# Reading a Nanobody Interface on TrbM Protein

The target is TrbM protein, from Halomonadaceae.

Target sequence: MRFFILIAGLFAAPFAMGQDLPRYDPEAYCQADTDSNSLYNLCIDDEQHYYDALRQRWSDVPADIKRYCIDDNQAGTGRPSYSMLELCISDEVDAAENESSFSFD

Starting nanobody, with residues in both chains numbered sequentially as shown: DVQLQESGGGSVQAGGSLTLSCTASGLVFRIFLMGWYRQAPGKERELIATISSGGYTYYKDSVQGRFIITRDNTGDNTKSTVTLQMNRLKPEDTAVYYCNTRRYSTGEQTWGQGTRVTVSS

Backbone model:
């Protein structure tokens, strides 16, 4: 009987809100492929840019989209990255807002 | 597969300007660096300018302040266009200029066929 009972009223209960923003390793991601300090820095700057964007919007992302994009990013052939996570999140949110439909008319 | 379409180049007198353009298609633009290398006769190919998907730039010292690289990721989700505005051109800028894409995680590169730039004194 944890304190879950009462603070929850906890409003959409935190545990139903989906996963936390994952902690990746951008230094390992960016180091895997470059011999150049300048190119490494550009990769790191992009990862910071996309991490900051994800941090600002994360609480507004639906839990099923969070789960899908985190799993998709981890199933890839390389190290996970904030660049690819942000892409997935943006595409899935946009698709959810612009649902397609099919008809046999 | 990444495909590159280059345009621009030509001949100009010292002090003039030229614009090079490169459109890369078939990439996930968020994970690629795009930029320009050049190779002058008898010299090794050198990186002169690079721009990330987020708009971060690198310039070789010899072109800093004269060359401007920009990147447009609009349009198709799998296309990106980079533009190199070359100002106050010098005879030393005479070279073949190559568009380049580099994937962040693997370092895998794709090269354009090259665009000749000639700067006469």
């Amino acid at each position: 009987m944890r304190f879950f009972i009462l603070i929850a009223g906890l409003f959409a209960a935190p545990f139903a809100m989906g996963q936390d923003l994952p902690r990746y390793d951008p230094e390992a991601y960016c180091q895997a492929d470059t011999d150049s300090n300048s190119l490494y820095n550009l990769c790191i700057d992009d990862e910071q840019h996309y991490y900051d964007a994800l941090r600002q919007r994360w609480s507004d992302v639906p839990a099923d989209i969070k789960r899908y994009c985190i799993d998709d990013n981890q199933a890839g052939t390389g190290r996970p990255s904030y660049s690819m996570l942000e892409l997935c999140i943006s595409d899935e949110v946009d698709a959810a807002e612009n649902e397609s439909s099919f008809s046999f008319d | 597969d990444v495909q590159l379409q280059e345009s621009g180049g030509g001949s100009v007198q010292a002090g003039g300007s030229l614009t090079l353009s490169c459109t890369a298609s078939g990439l996930v633009f968020r994970i690629f660096l795009m930029g320009w290398y050049r190779q002058a006769p008898g010299k090794e190919r050198e990186l002169i300018a690079t721009i990330s998907s987020g708009g971060y730039t690198y310039y070789k010292d010899s072109v800093q302040g004269r060359f401007i690289i920009t990147r447009d990721n609009t349009g198709d989700n799998t296309k990106s266009t980079v533009t190199l505005q070359m100002n106050r051109l010098k005879p030393e800028d005479t070279a073949v200029y190559y568009c380049n894409t580099r994937r962040y995680s693997t370092g895998e590169q794709t090269w354009g066929q090259g665009t000749r730039v000639t700067v006469s004194s």

Every structure and every outcome described here was computed from modelled complexes of target and binder; none was measured.

## Three loops at once

The first variant, R30K/Y58L/R102G/S105P, changed one residue in CDR1, one in CDR2 and two in CDR3. It would seem, from the prediction, that this combination left affinity for the target far lower, so the starting design remained the working design. In that design, the binder's R30 lay against Y50 and L87 of the target and formed a salt bridge with its E86. Y58 rested on S38, R102 on L39, and S105 on Y29. The model gave no dependable placement for any of the four replacements, so their new contacts cannot be read. Glycine has no side chain with which to replace R102's, and leucine lacks the ring of Y58, but the four mutations arrived together and the loss cannot be assigned to any one of them.

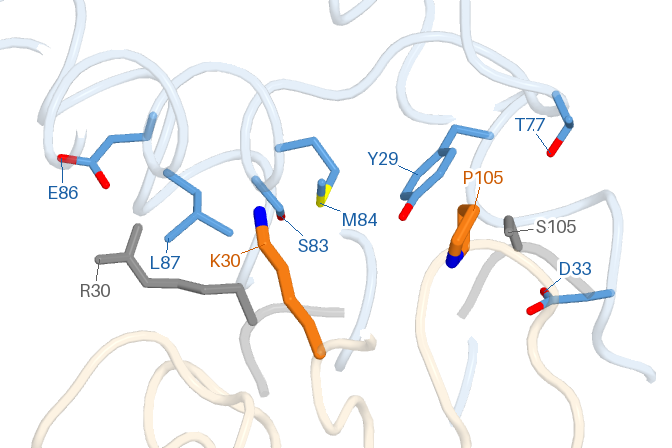
Binder mutations R30K and S105P, with the old side chains in gray, the new ones in orange and target residues including Y29, E86 and L87 in blue. These views use one predicted model apiece and draw its polar contacts as dashes; the text follows the consensus of the predictions, so the two can differ.

## The CDR3 tyrosine

The next variant carried a single mutation, Y104R, in CDR3. In the Y104R variant, recognition of the target was predicted to be poorer, and the working design was unchanged. Y104 had packed against Y29, C43 and D46 of the target, and had also hydrogen-bonded to D46. The arginine could not be placed reliably. Its positive charge might have been expected to suit D46, so charge alone does not account for the result; the loss of the aromatic ring is a plausible reason.

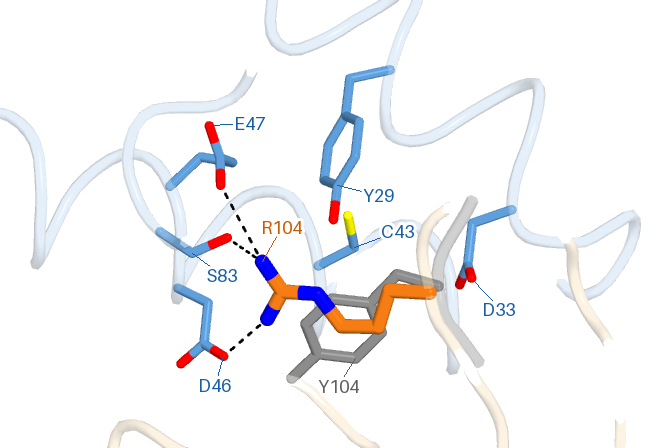
Binder mutation Y104R, shown near target residues Y29, C43 and D46.

## Neighbouring serines in CDR2

S53R replaced a small polar residue in CDR2 with a long, positively charged one. With S53R installed, the binder was predicted to prove far superior, and the mutation was carried forward. S53 had hydrogen-bonded to the target's D46 through its backbone, and to D46 and Y50 through its side chain. R53 gave up those bonds. Instead it packed on Y50 and L87, hydrogen-bonded through its side chain to the backbone of S83, and formed a salt bridge with E86. R30 lost its packing on L87 in the process. The likely gain is the pairing of opposite charges between R53 and E86, supported by a longer side chain that reaches more of the target.

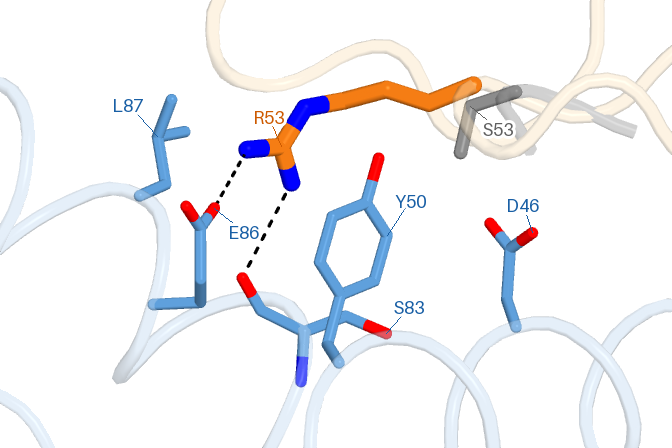
Binder mutation S53R, shown with target residues Y50, S83, E86 and L87.

S52D altered the residue next door, still in CDR2. It would seem that S52D left predicted affinity for the target far lower, and the working design kept its serine. S52 had hydrogen-bonded to the target's D46. No trustworthy position emerged for D52, so its contacts are unknown. The probable difficulty is electrostatic: the mutation set a second negative charge near D46, where a neutral hydroxyl had been.

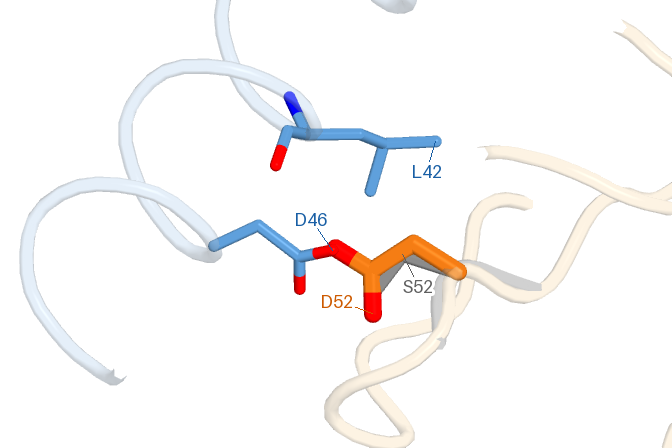
Binder mutation S52D, shown with target residues L42 and D46.

## The end of CDR3

T106W placed a large aromatic side chain late in CDR3. In the T106W variant, recognition of the target was predicted to be poorer, and the mutation was dropped. T106 had made only slight contact with the target's D33. W106 packed on Y29, A32 and D33, and the binder's Y104 gained packing on Y29. Against this, two neighbours lost backbone hydrogen bonds: S105 to Y29, and G107 to D33. The bulk of tryptophan may have disturbed the loop, costing more than its added surface returned.

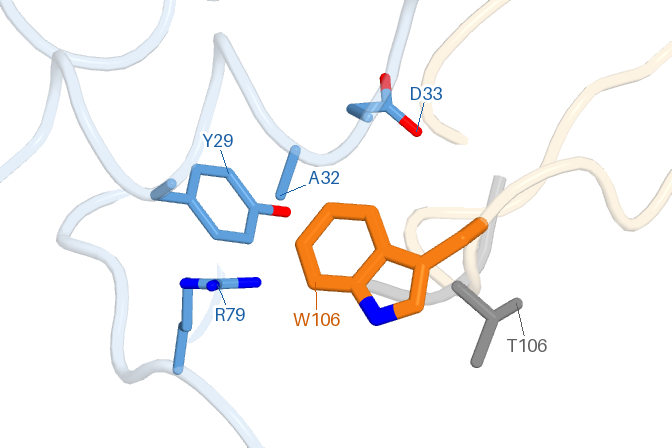
Binder mutation T106W, shown with target residues Y29, A32 and D33.

G107Y gave the following residue, a glycine, a large aromatic side chain. With G107Y installed, the binder was predicted to prove roughly equivalent, and the working design stayed as it was. G107 had offered a backbone hydrogen bond to the target's D33. Y107 lost it, but hydrogen-bonded through its side chain to the backbone of C30 and packed on D33, T34 and L39. Elsewhere, the binder's L33 lost its packing on L39. The gains and losses appear to have offset one another.

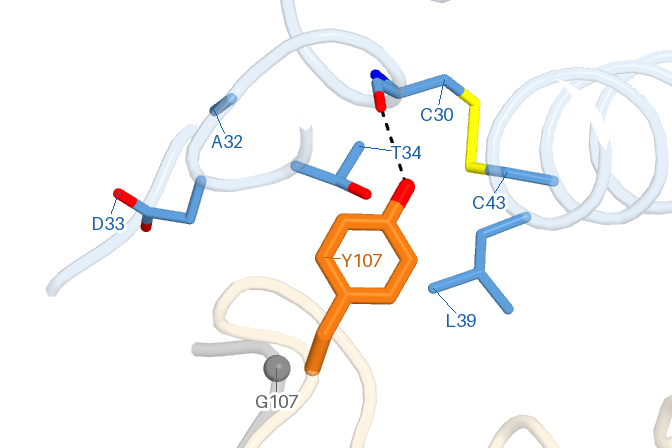
Binder mutation G107Y, shown with target residues C30, D33, T34 and L39.

## The CDR2 glycine and the edge of CDR1

G54K added a long, positively charged side chain to a CDR2 glycine. It would seem that G54K left predicted affinity for the target far lower, and glycine was retained. G54 had made a backbone hydrogen bond to the target's D46. The lysine had no well-defined position in the model. Since a positive charge should not be unwelcome beside D46, the more likely obstacle is size: there may be little room for a side chain here.

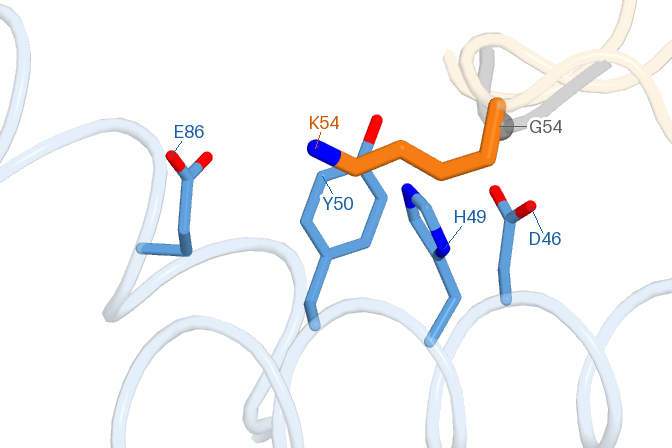
Binder mutation G54K, shown with target residues D46, H49, Y50 and E86.

F29K exchanged an aromatic residue in CDR1 for a charged one. In the F29K variant, recognition of the target was predicted to be better, and K29 joined R53 in the working design. F29 had packed on the target's L87. K29 still packed on L87, extended that packing to D91, and formed a salt bridge with D91. The apparent advantage is a new attraction between opposite charges, obtained without giving up the contact with leucine.

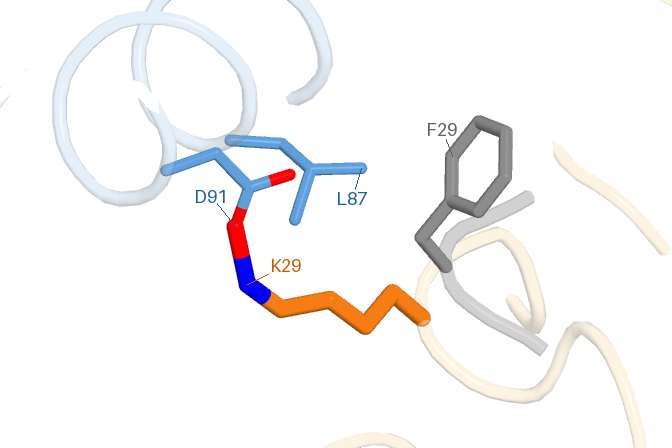
Binder mutation F29K, shown with target residues L87 and D91.

## CDR2 position 53 and CDR3 position 106

R53K kept the positive charge at position 53 but changed the group that carried it. With R53K installed, the binder was predicted to prove inferior, and R53 was kept. R53 had packed on Y50 and L87, hydrogen-bonded to the backbone of S83 and paired with E86, all on the target. K53 made only light contact with D46, Y50 and L87. Charge by itself was evidently not enough in the model; arginine's larger, flatter charged group probably supports more interactions at once.

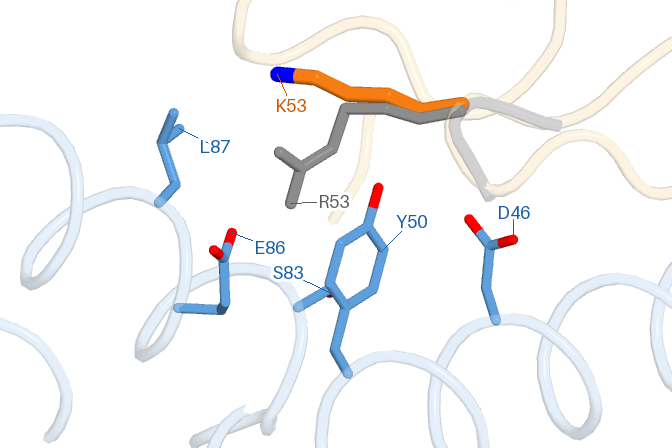
Binder mutation R53K, shown with target residues Y50, S83, E86 and L87.

T106R returned to late CDR3, this time with a long, charged side chain. It would seem that T106R left predicted affinity for the target about where it was, and T106 stayed in place. The threonine had made only marginal contact with the target's D33. R106 packed on A32 and D33 and added a backbone hydrogen bond to D33. These extra contacts brought no clear predicted benefit, and the contacts do not explain why. Unlike W106, however, R106 was not accompanied by the loss of neighbouring hydrogen bonds.

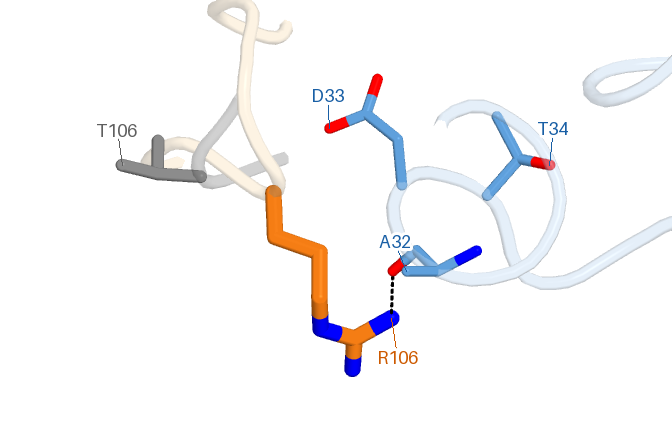
Binder mutation T106R, shown with target residues A32, D33 and T34.

## Aromatic residues of CDR2 and CDR3

Y56L replaced a CDR2 aromatic residue with a smaller, aliphatic one. In the Y56L variant, recognition of the target was predicted to be poorer, and the tyrosine was kept. Y56 had packed on D45, D46 and H49 of the target; L56 kept the two aspartates but lost H49. Changes also appeared elsewhere in the binder. L47 gained packing on L39, and R102 gained a salt bridge with D35, while F32 lost L42, L33 lost L39 and R53 lost Y50. The smaller side chain, with no ring, probably filled this part of the interface less well.

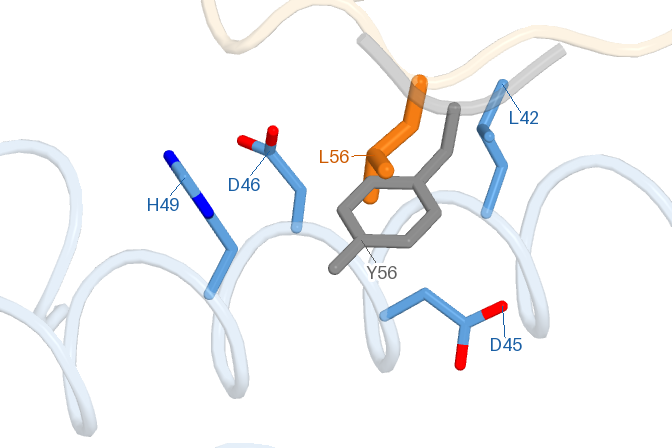
Binder mutation Y56L, shown with target residues D45, D46 and H49.

Y104W exchanged one CDR3 aromatic residue for another, larger one. With Y104W installed, the binder was predicted to prove inferior, and Y104 remained. In the working design of that stage, Y104 hydrogen-bonded to the target's D46 and packed on S83 and M84. W104 kept the packing and added L87, but the bond to D46 was gone, and so was R53's side-chain hydrogen bond to the backbone of S83. An aromatic ring alone therefore seems insufficient here; tyrosine's polar hydroxyl probably matters too.

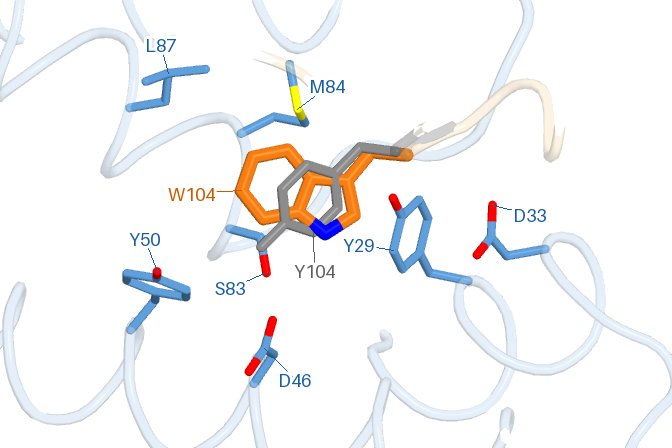
Binder mutation Y104W, shown with target residues D46, S83, M84 and L87.

## CDR2 from position 53 to position 58

R53W substituted a large, uncharged aromatic side chain for the arginine. It would seem that R53W left predicted affinity for the target far lower, and R53 was kept once more. The arginine's packing on Y50 and L87, its hydrogen bond to the backbone of S83 and its salt bridge with E86 were all at stake on the target. The model did not settle on a position for W53. Tryptophan has size but no positive charge, so it could not have replaced the pairing with E86.

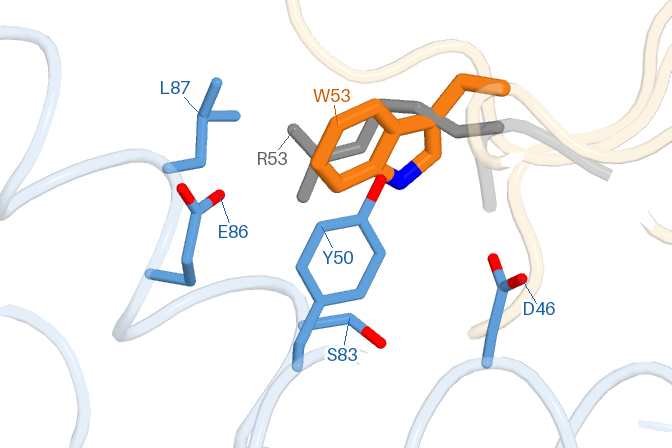
Binder mutation R53W, shown with target residues Y50, S83, E86 and L87.

R53S restored the original serine at this position, now in a binder that also carried K29. In the R53S variant, recognition of the target was predicted to be poorer, and the arginine stayed. S53 kept only a hydrogen bond to the target's Y50, in place of the arginine's contacts with Y50, L87, S83 and E86. The short, neutral side chain probably could neither reach as far nor pair with the glutamate.

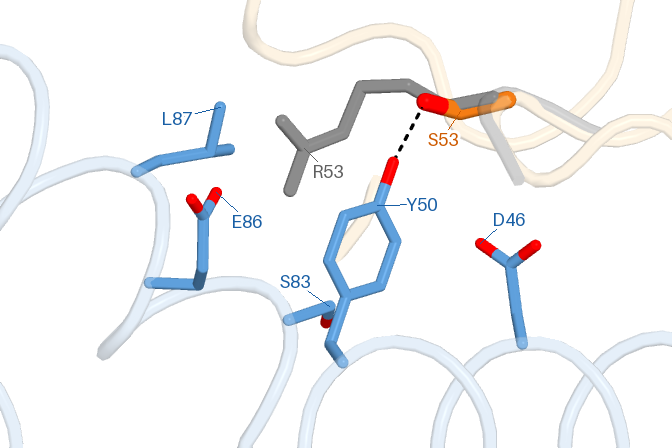
Binder mutation R53S, shown with target residues Y50, S83, E86 and L87.

G54Y tested an aromatic side chain at the CDR2 glycine. With G54Y installed, the binder was predicted to prove inferior, so G54 was retained. Y54 packed on H49 and Y50 of the target, but the glycine's backbone hydrogen bond to D46 was no longer present. As with lysine at this position, the bulk of the added side chain is the likeliest cost.

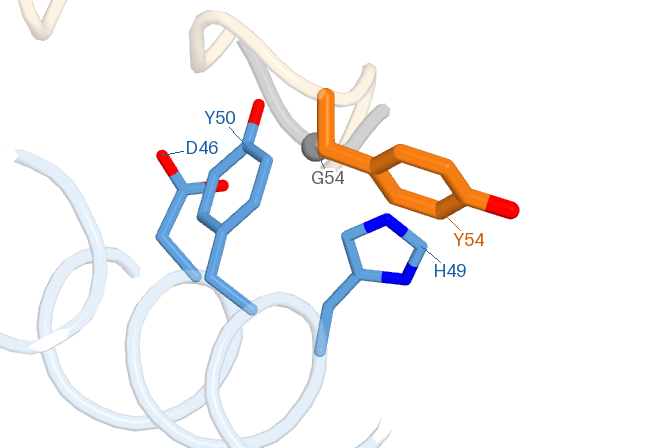
Binder mutation G54Y, shown with target residues D46, H49 and Y50.

Y58D put a short, negatively charged residue in place of a tyrosine near the end of CDR2. It would seem that Y58D left predicted affinity for the target lower, and Y58 was kept. The tyrosine had packed on S38, whereas D58 packed on L42. The binder's T50 also gained packing on L42, but Y104 lost its hydrogen bond to D46. A charged carboxylate is a poor match for a leucine, which may account for part of the loss.

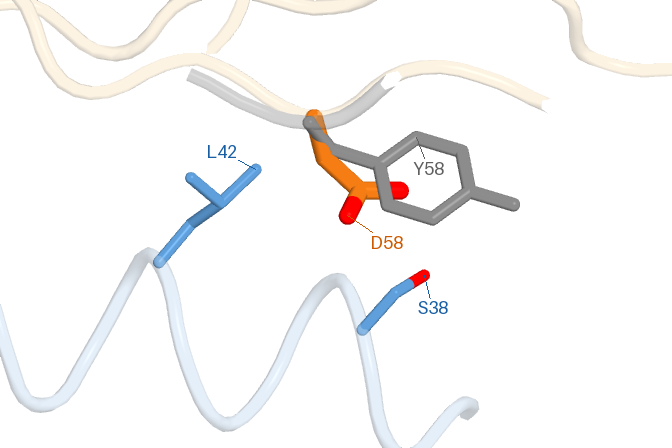
Binder mutation Y58D, shown with target residues S38 and L42.

## CDR2 together with the CDR3 tail

Y56F/R103E/S105N/E108R combined one CDR2 mutation with three in CDR3. In this variant, recognition of the target was predicted to be better, and all four mutations were carried forward. F56 kept the packing of Y56 on D45, D46 and H49 of the target. S105 had made backbone hydrogen bonds to Y29 and D33; N105 kept the one to D33 and reached Y29 through its side chain instead. R103 had only grazed D33, and E103 made no lasting contact; neither E108 nor R108 made any. The contacts were largely preserved, so they do not clearly explain the gain, and it cannot be credited to any single mutation.

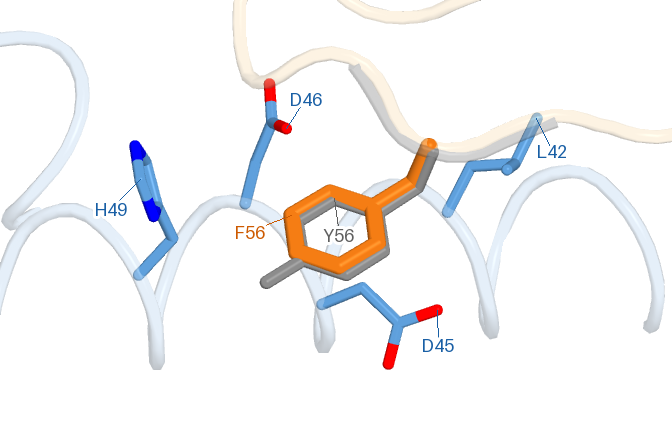
Binder mutation Y56F, shown with target residues D45, D46 and H49.

Y58F removed only the hydroxyl from the tyrosine at position 58. With Y58F installed, the binder was predicted to prove roughly equivalent, and Y58 was left in place. The tyrosine had packed on S38 and L42 of the target; F58 kept S38 but lost L42. Since the aromatic ring remained and the prediction barely moved, the hydroxyl appears to matter little here.

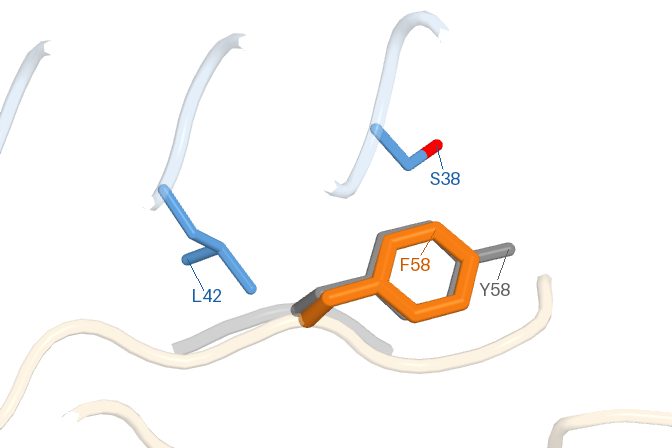
Binder mutation Y58F, shown with target residues S38 and L42.

## The finished interface

The best design overall was therefore the working design with K29, R53, F56, E103, N105 and R108. It was predicted to be far better than the starting nanobody.

Final nanobody: DVQLQESGGGSVQAGGSLTLSCTASGLVKRIFLMGWYRQAPGKERELIATISRGGFTYYKDSVQGRFIITRDNTGDNTKSTVTLQMNRLKPEDTAVYYCNTREYNTGRQTWGQGTRVTVSS

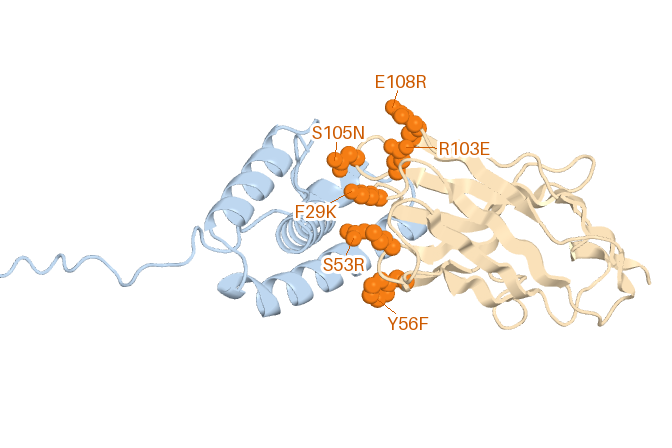
The whole final complex, with the target in pale blue, the binder in pale orange and the side chains that differ from the start as orange spheres.

## What this target wants from a binder

The predictions favor positive charge where the target presents acidic residues, provided that the side chain fits. At position 53, arginine is the clear preference: it pairs with E86 while also engaging Y50, S83 and L87. Lysine, serine and tryptophan were all predicted to be worse there. At position 29, lysine is favored over phenylalanine, because it reaches D91 and still packs on L87.

Around D46, the predictions favor restraint. Position 52 suits a small, neutral, polar serine, and the one acidic replacement tried was strongly disfavored. Position 54 should remain glycine, since both larger side chains tested were predicted to bind less well. Position 104 favors tyrosine, which combines a ring with a hydrogen bond to D46; neither arginine nor tryptophan was an adequate substitute.

Positions 56 and 58 favor aromatic side chains. Leucine at 56 and aspartate at 58 were each predicted to be worse, while phenylalanine was tolerated at 58 and formed part of an improved combination at 56. Late in CDR3, position 106 accepts arginine but not tryptophan, and position 107 accepts tyrosine, though neither accepted change brought a clear gain. Asparagine at 105 keeps hydrogen bonds to Y29 and D33, but its own contribution remains unproven, as do those of the changes at 103 and 108. The separate effects of R30K, Y58L, R102G and S105P are also unresolved.

In short, the predictions favor matching the acidic residues E86 and D91 with well-fitted basic side chains, keeping aromatic rings at 56, 58 and 104, and avoiding added negative charge at 52 or added bulk at 54.